# An antibody Fv against a NIPSNAP domain-containing protein

The surface that the antibody covered on this NIPSNAP domain-containing protein from Paenibacillus larvae comprised a sheet face, a helical flank and neighbouring loops. Aromatic side chains lay among lysines and glutamates, with the heavy chain (HC) mainly over the strands and the light chain (LC) along the helical part.

Target sequence: MYKVFIEYKILEEFCEHYMDFMKIQTEKHGITWMEGTDQPLLFVELWDNVSLEEFETMKKERKAPSHPEWGKLEGWVKGGLSKLHIWHFKVL

Starting Fv: VH: DVQLQESGPSLVKPSQTLSLTCSVTGDSITNDLWSWIRKFPGNRLEYMGFVLYGGGAIYNPSLKSRISITRDTSKNQYYLDLNSVTTEDTATYYCANYYLDYWGQGTLVTVSA VL: DIVLTQSPATLSVTPGNSVSLSCRASQSVLQFLHWYQQKSHESPRLLIKYASERASGIPSRFSGSGSGTDFTLSINSVETEDFGMYFCQQDMFLPPTFGGGTKLEIK

The two are predicted to dock like this:
């Protein structure tokens, strides 16, 4: 079984917009969505059951400011989407 | 302007633990992901591993259970521990951020009896 | 692990001429391929990110192209300060990996 782990920091001035956006995305995709307990504005997404091929597409889309939906995060992530970190893991 | 500085021993005996420190200035280490890279004789580079925002680490499987990367946010430092070294671990060790746009100057560590 | 194969291993060139350095990946890394320069006694320096985007402060004589498995670093009109080692690096998949390098030397 494979999972995707994503982490990034959100600019404080956009946190409300980010939270509203992610509430929709979390429900739509079944994302485990978390905030750091001692690091405010640090967010983590855990995506279940993502194949390698699906991960390749996901990484391309999540790092693209031009993506019609996920591209919104370019203005909200501290340092832009170049600072959105995304990895694929095999569950042991 | 972010600057990185490696420090630690230049000579380590086989079977010992190689321990290095990276001191970061110009930004808080909580604002990026931080890695260790090494360059072997013969110019081969290896990405050893990196520390996440939360302080957990991800390691190159080639180093398996020998490697530990940790950090101390109060000192703005992060660390490499490499256990059970052999002469094959002789290399120049670099600290860098995950995306490798900031590098330390590198420190040569020789593993020799 | 993703293997990056750089060719040639050594490239001799007269200053003023242009060169191309090759990097091939064992499987597609999309655009997640980066180029570094390392001169003697220096740390590596980022030249090109995401296959074709010059890093800040990099002269326009450096350019990158390719995607997927085949990548090229081009240097138009090589200058004397360009001699040294060149590495490609991928971060599409864990662990990130480097190519074996191309040494650019004076002919």
């Amino acid at each position: 079984m494979y999972k995707v782990f994503i982490e990034y920091k959100i600019l404080e001035e956009f946190c409300e917009h980010y939270m509203d956006f992610m509430k929709i995305q979390t429900e739509k995709h079944g994302i485990t969505w978390m905030e750091g307990t001692d690091q405010p504005l640090l967010f983590v997404e855990l995506w279940d059951n993502v194949s390698l091929e699906e991960f390749e597409t996901m990484k391309k889309e999540r790092k693209a400011p031009s993506h019609p939906e996920w591209g919104k995060l370019e203005g909200w992530v501290k340092g832009g989407l170049s600072k959105l970190h995304i990895w694929h893991f095999k569950v042991l | 302007d972010v600057q990185l500085q490696e420090s630690g021993p230049s000579l380590v005996k086989p079977s010992q633990t190689l321990s290095l420190t990276c001191s970061v200035t110009g930004d808080s280490i909580t604002n990026d992901l931080w890695s260790w890279i090494r360059k072997f004789p013969g110019n081969r580079l290896e990405y050893m591993g990196f520390v996440l925002y939360g302080g957990g680490a991800i390691y190159n499987p080639s180093l398996k259970s020998r490697i530990s990367i940790t950090r101390d946010t109060s000192k703005n430092q992060y660390y490499l521990d490499l256990n059970s070294v052999t002469t094959e671990d002789t290399a120049t060790y670099y600290c860098a951020n995950y995306y490798l746009d900031y590098w330390g100057q590198g420190t040569l560590v020789t593993v020799s009896a | 692990d993703i293997v990056l194969t750089q060719s040639p291993a050594t490239l001799s060139v007269t200053p003023g001429n242009s060169v191309s350095l090759s990097c091939r990946a064992s499987q597609s890394v999309l655009q997640f391929l980066h180029w570094y320069q390392q001169k003697s006694h220096e740390s590596p320096r980022l030249l090109i990110k995401y296959a074709s985007e010059r890093a800040s402060g990099i002269p326009s004589r450096f350019s990158g192209s390719g995607s997927g498995t085949d990548f090229t670093l081009s240097i138009n009109s090589v200058e004397t300060e360009d001699f040294g080692m060149y590495f490609c690096q991928q971060d599409m998949f864990l662990p990130p990996t480097f190519g074996g390098g191309t040494k650019l030397e004076i002919k």

All structures and changes in binding described here were computed, and none was measured. Binder residues carry HC or LC and are numbered sequentially along each chain; unprefixed residues belong to the target. Each step was compared with the working design, the best found up to then.

## The heavy-chain loops around Lys83 and His85

In step 1, the predicted change in binding for HC D32H was a large decrease. HC Asp32 had formed a salt bridge with Lys83, and the variant could not be placed reliably on the target. A mostly neutral histidine was probably a poor substitute for a carboxylate facing lysine.

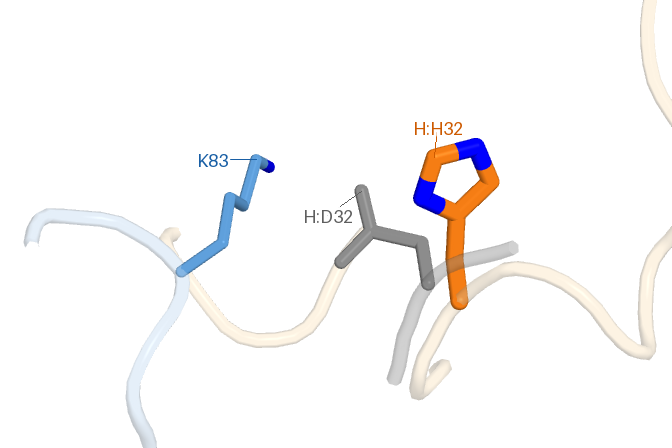
HC D32H near Lys83, laid onto the earlier pose, with the old side chain gray, the new one orange and the target blue. In every panel, a dashed line is a polar contact in that particular model; the text goes by what most predictions agree on, which may be fewer bonds.

Introducing HC N31S and HC Y53R in step 2 sharply decreased predicted affinity. HC Asn31 had only grazed Lys9 and Lys78. HC Tyr53 had rested against Glu7, Tyr8, Lys9, Leu42 and His85, hydrogen-bonding to His85 and making backbone hydrogen bonds with Glu7 and Gln39. Losing this ring was the likelier cause, though the paired mutations and an uncertain pose left that unproven.

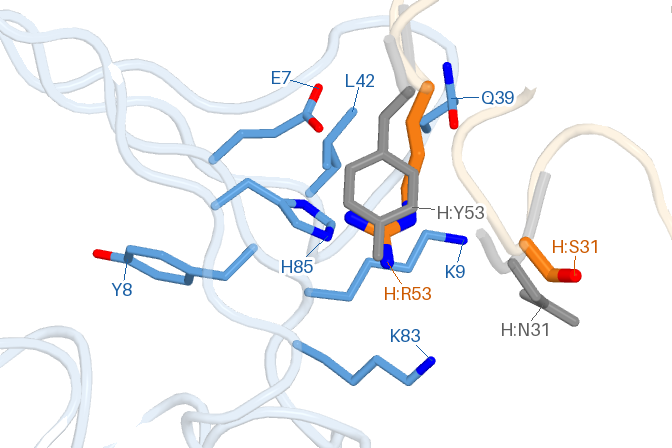
HC Y53R and HC N31S with Glu7, Tyr8, Lys9, Gln39, Leu42, Lys83 and His85.

With HC Y99W and LC Y50F, in step 3, computed affinity seemed about the same. HC Trp99 kept the tyrosine's hydrogen bond to the Ser82 backbone, lost those to Lys63 and His85, and lay against Ser82, Lys83 and His85. LC Phe50 settled closer on Ser82, while HC Tyr98 lost hold of Trp87. Added packing may have offset lost bonds, and neither mutation was kept.

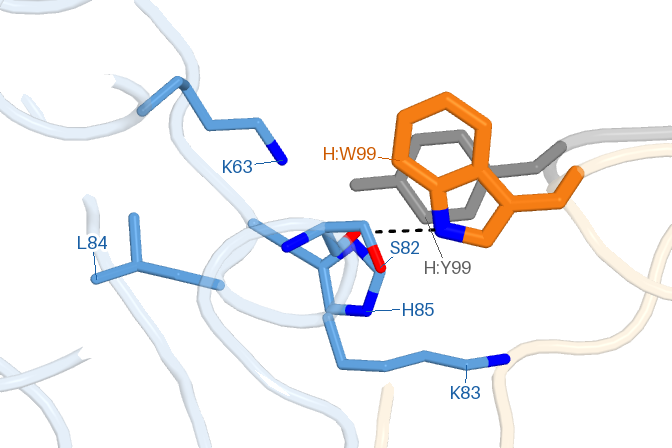
HC Y99W with Lys63, Ser82, Lys83, Leu84 and His85.

In step 4, the HC Y53F and LC F32N variant was predicted to perform far worse than the working design. It lacked both the hydroxyl of HC Tyr53 and the LC Phe32 ring that had covered Lys59 and Lys63. Aromatic rings suit the long hydrocarbon stems of lysines, but no dependable pose emerged to show which loss mattered.

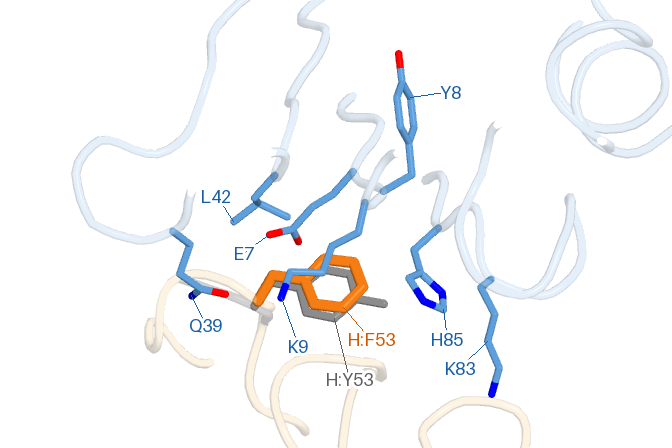
HC Y53F with Glu7, Tyr8, Lys9, Gln39, Leu42, Lys83 and His85.

For HC L33P with HC N97E, step 5 gave a predicted decrease in binding. HC Leu33 had packed against His85 and Trp87, whereas HC Asn97 had just brushed Lys83. The new arrangement was uncertain, but proline, shorter and more rigid, may have covered the two rings poorly.

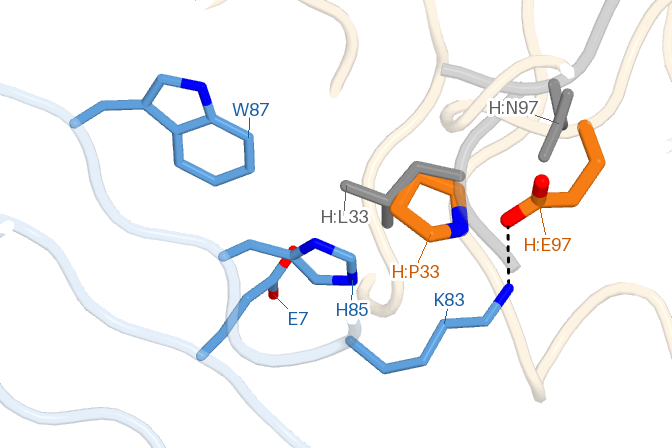
HC L33P and HC N97E with Glu7, Lys83, His85 and Trp87.

## The helical flank and the sheet face

Introducing LC F93Y in step 6 increased predicted affinity. The ring stayed against Leu52 and Glu56, and its new hydroxyl hydrogen-bonded to Glu56. That bond, added without sacrificing packing, plausibly explained the gain. This variant became the working design.

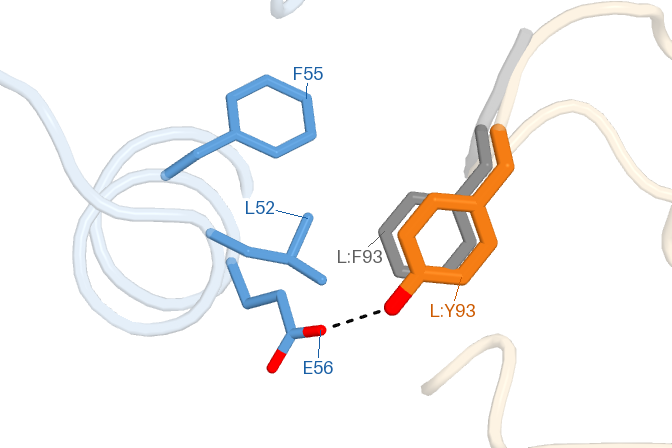
LC F93Y with Leu52, Phe55 and Glu56.

The HC Y53G variant of step 7 appeared to have lower affinity in the model. Glycine preserved the backbone hydrogen bonds with Glu7 and Gln39 but lost every contact of the ring. Because this mutation stood alone, it suggested that the tyrosine side chain itself contributed.

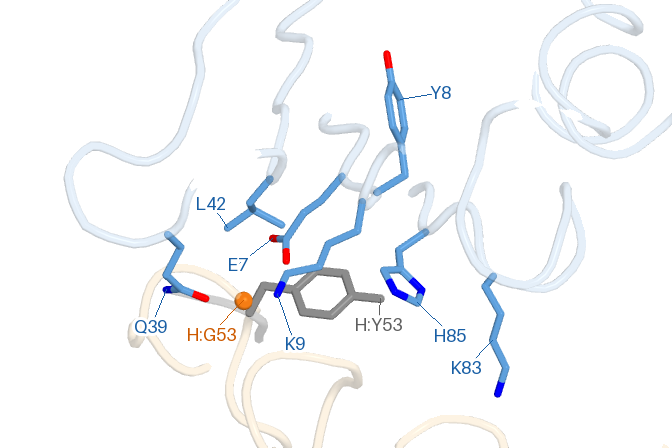
HC Y53G with Glu7, Tyr8, Lys9, Gln39, Leu42, Lys83 and His85.

Against the target, the step 8 variant, HC N31R with HC I58E, was expected to perform far worse. HC Ile58 had lain on Phe89, and HC Asn31 had been peripheral to Lys9 and Lys78. No trustworthy pose was found. A carboxylate against a nonpolar ring could have been responsible, as could an arginine near two lysines.

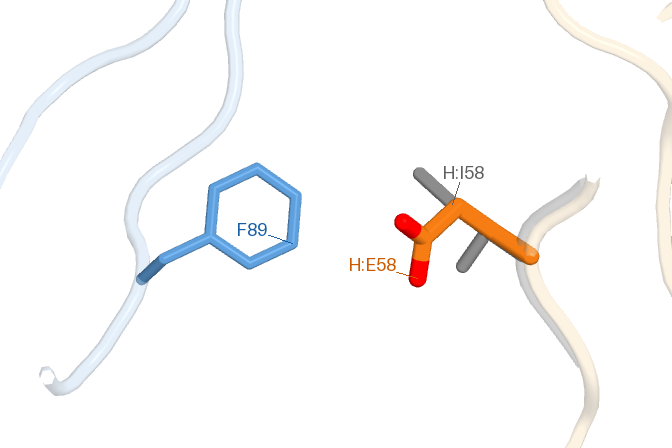
HC I58E beside Phe89, laid onto the earlier pose.

In step 9, the computed effect of HC Y53S with LC Y50H was a decrease in binding. HC Ser53 retained the backbone bonds, added a hydrogen bond to Glu7 and touched Leu42, while LC His50 lost the tyrosine's faint contacts with Lys63 and Ser82. As with glycine, a small residue apparently could not replace the broad ring of HC Tyr53.

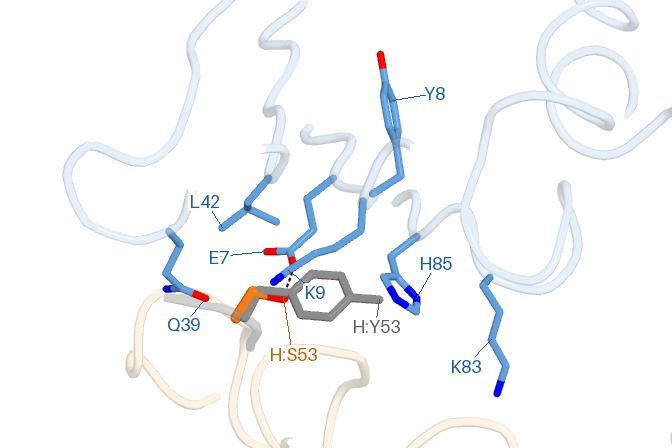
HC Y53S with Glu7, Tyr8, Lys9, Gln39, Leu42, Lys83 and His85.

Introducing HC L52I and LC Y93L in step 10 greatly increased predicted affinity, and both were carried forward. Where HC Leu52 had touched only Trp87 in the working design, isoleucine also reached Phe5 and Glu7. LC Leu93 gave up Glu56 and packed against Leu52 and Phe55. HC Gly54 gained a backbone hydrogen bond with Glu7, although the bonds from HC Tyr53 to His85 and HC Tyr99 to Lys63 disappeared. Better nonpolar fit probably outweighed the lost bonds, but neither mutation could be credited alone.

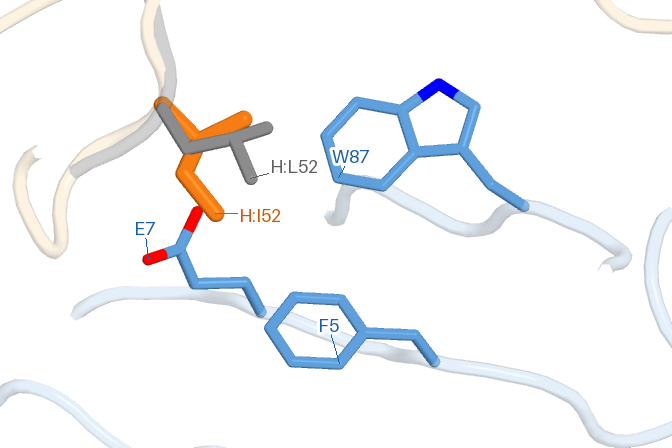
HC L52I with Phe5, Glu7 and Trp87.

## The strands around Trp87 and Glu7

With HC L33H and HC I52H, in step 11, modelled affinity seemed much lower. Both original side chains had rested on Trp87, with HC Leu33 also on His85 and HC Ile52 on Phe5 and Glu7. The pose was unresolved, but flat, polar imidazoles presumably suited this patch less well than branched hydrocarbons.

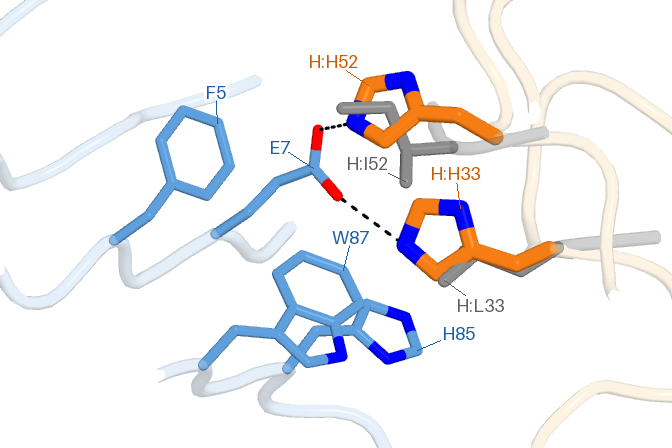
HC I52H and HC L33H with Phe5, Glu7, His85 and Trp87.

The step 12 variant, HC I58V with HC Y98P, performed worse than the working design in the prediction. HC Ile58 had by then spanned Trp87 and Phe89, but valine scarcely reached Phe89. Proline lost both the packing and the hydrogen bond of HC Tyr98 with Trp87. New contacts at Lys83 came with losses nearby and apparently did not repay the uncovering of these rings.

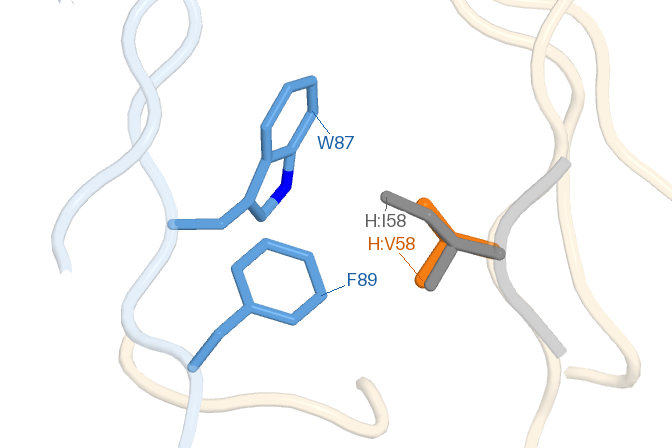
HC I58V with Trp87 and Phe89.

Step 13 paired HC I52R with HC G54Y, and the predicted change was a large decrease in binding. HC Arg52 still touched Phe5 and Trp87 and formed a salt bridge with Glu7. HC Tyr54 packed against Gly36, Gln39 and Leu42 and hydrogen-bonded to Asp38 and the Thr37 backbone. However, HC residues 53 and 54 both lost their backbone bonds with Glu7, and HC Ile58 left Trp87. The bulkier side chains may have displaced the loop, at a cost exceeding their new contacts.

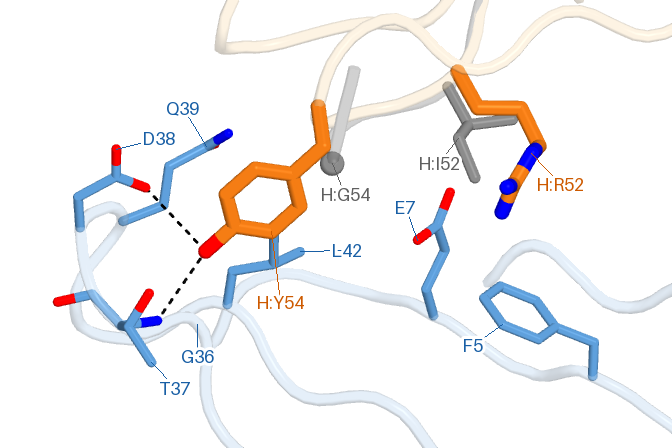
HC G54Y and HC I52R with Phe5, Glu7, Gly36, Thr37, Asp38, Gln39 and Leu42.

Introducing HC T30P and HC L33R in step 14 steeply decreased expected affinity and left the pose in doubt. Proline could have disturbed the backbone hydrogen bond between HC Thr30 and Lys9, while arginine brought charge to where HC Leu33 had met His85 and Trp87. Every replacement of that leucine was predicted to weaken binding, though always alongside another mutation.

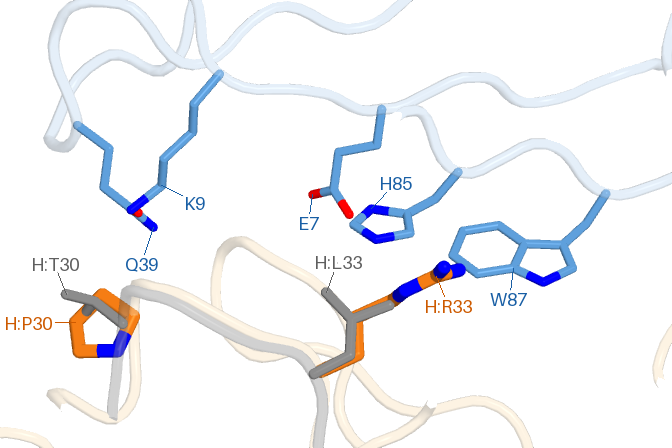
HC L33R and HC T30P with Glu7, Lys9, Gln39, His85 and Trp87, laid onto the earlier pose.

## The third loops and the target's lysines

With HC Y99D and HC D101E, in step 15, predicted affinity appeared higher, and both were retained. HC Asp99 exchanged the tyrosine's contacts with Ser82, Lys83 and His85 for a salt bridge with Lys83. HC Glu101, longer than an aspartate that had made no lasting contact, bridged to the same lysine, and HC Tyr98 gained packing on His85. Since tryptophan at HC 99 had accompanied no gain, charge seemed more useful here than bulk, though the two mutations were never separated.

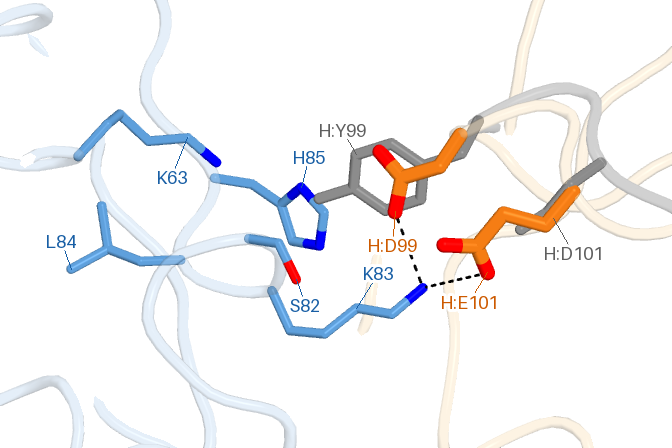
HC Y99D and HC D101E with Lys63, Ser82, Lys83, Leu84 and His85.

In step 16, the LC D91K variant was predicted to perform on par with the working design and was not adopted. The hydrogen bond with Lys59 ran through the backbone and survived the charge reversal, which probably explained the tolerance. Elsewhere, HC Asn31 lost a hydrogen bond to Lys78 without evident cost.

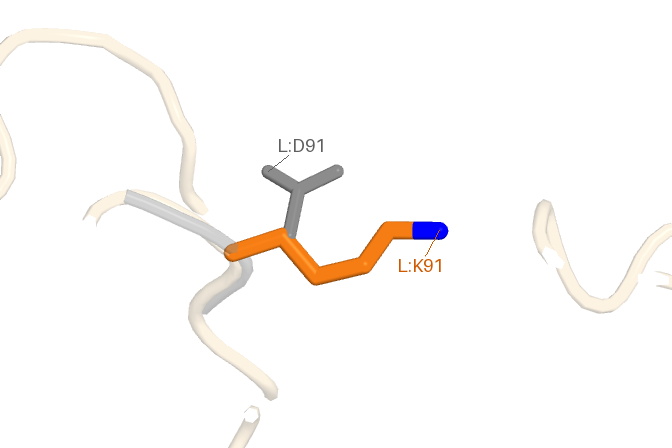
LC D91K, with no target residue close enough to be drawn.

## The interface as a whole

The best design was that of step 15, which differed from the start by HC L52I, HC Y99D, HC D101E and LC F93L. Its interface was modelled with confidence, and its predicted binding was far better than that of the starting Fv.

Its sequence: VH: DVQLQESGPSLVKPSQTLSLTCSVTGDSITNDLWSWIRKFPGNRLEYMGFVIYGGGAIYNPSLKSRISITRDTSKNQYYLDLNSVTTEDTATYYCANYDLEYWGQGTLVTVSA VL: DIVLTQSPATLSVTPGNSVSLSCRASQSVLQFLHWYQQKSHESPRLLIKYASERASGIPSRFSGSGSGTDFTLSINSVETEDFGMYFCQQDMLLPPTFGGGTKLEIK

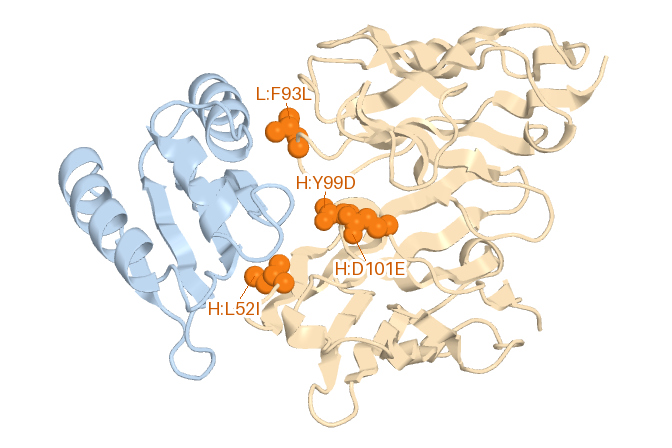
The final complex, with the target pale blue, the binder pale orange and side chains that differ from the start as orange spheres.

The predictions favored nonpolar cover for the target's Phe5, Trp87 and Phe89, supplied by HC Leu33, HC Phe50, HC Ile52, HC Ile58, HC Tyr98 and LC Leu94. They also favored tyrosine at HC 53 and glycine at HC 54, with backbone bonds to Glu7 intact, and carboxylates at HC 32, 99 and 101 around Lys83. On the helical flank, the preferred design placed LC Leu93 against Leu52 and Phe55 and kept LC Phe32 over Lys59 and Lys63, while LC 91 tolerated either charge.

The choices to avoid, mostly inferred from paired mutations, were polar or charged residues over the aromatic patch, prolines at contact positions, shrinking HC Tyr53, crowding its loop and removing the charge of HC Asp32.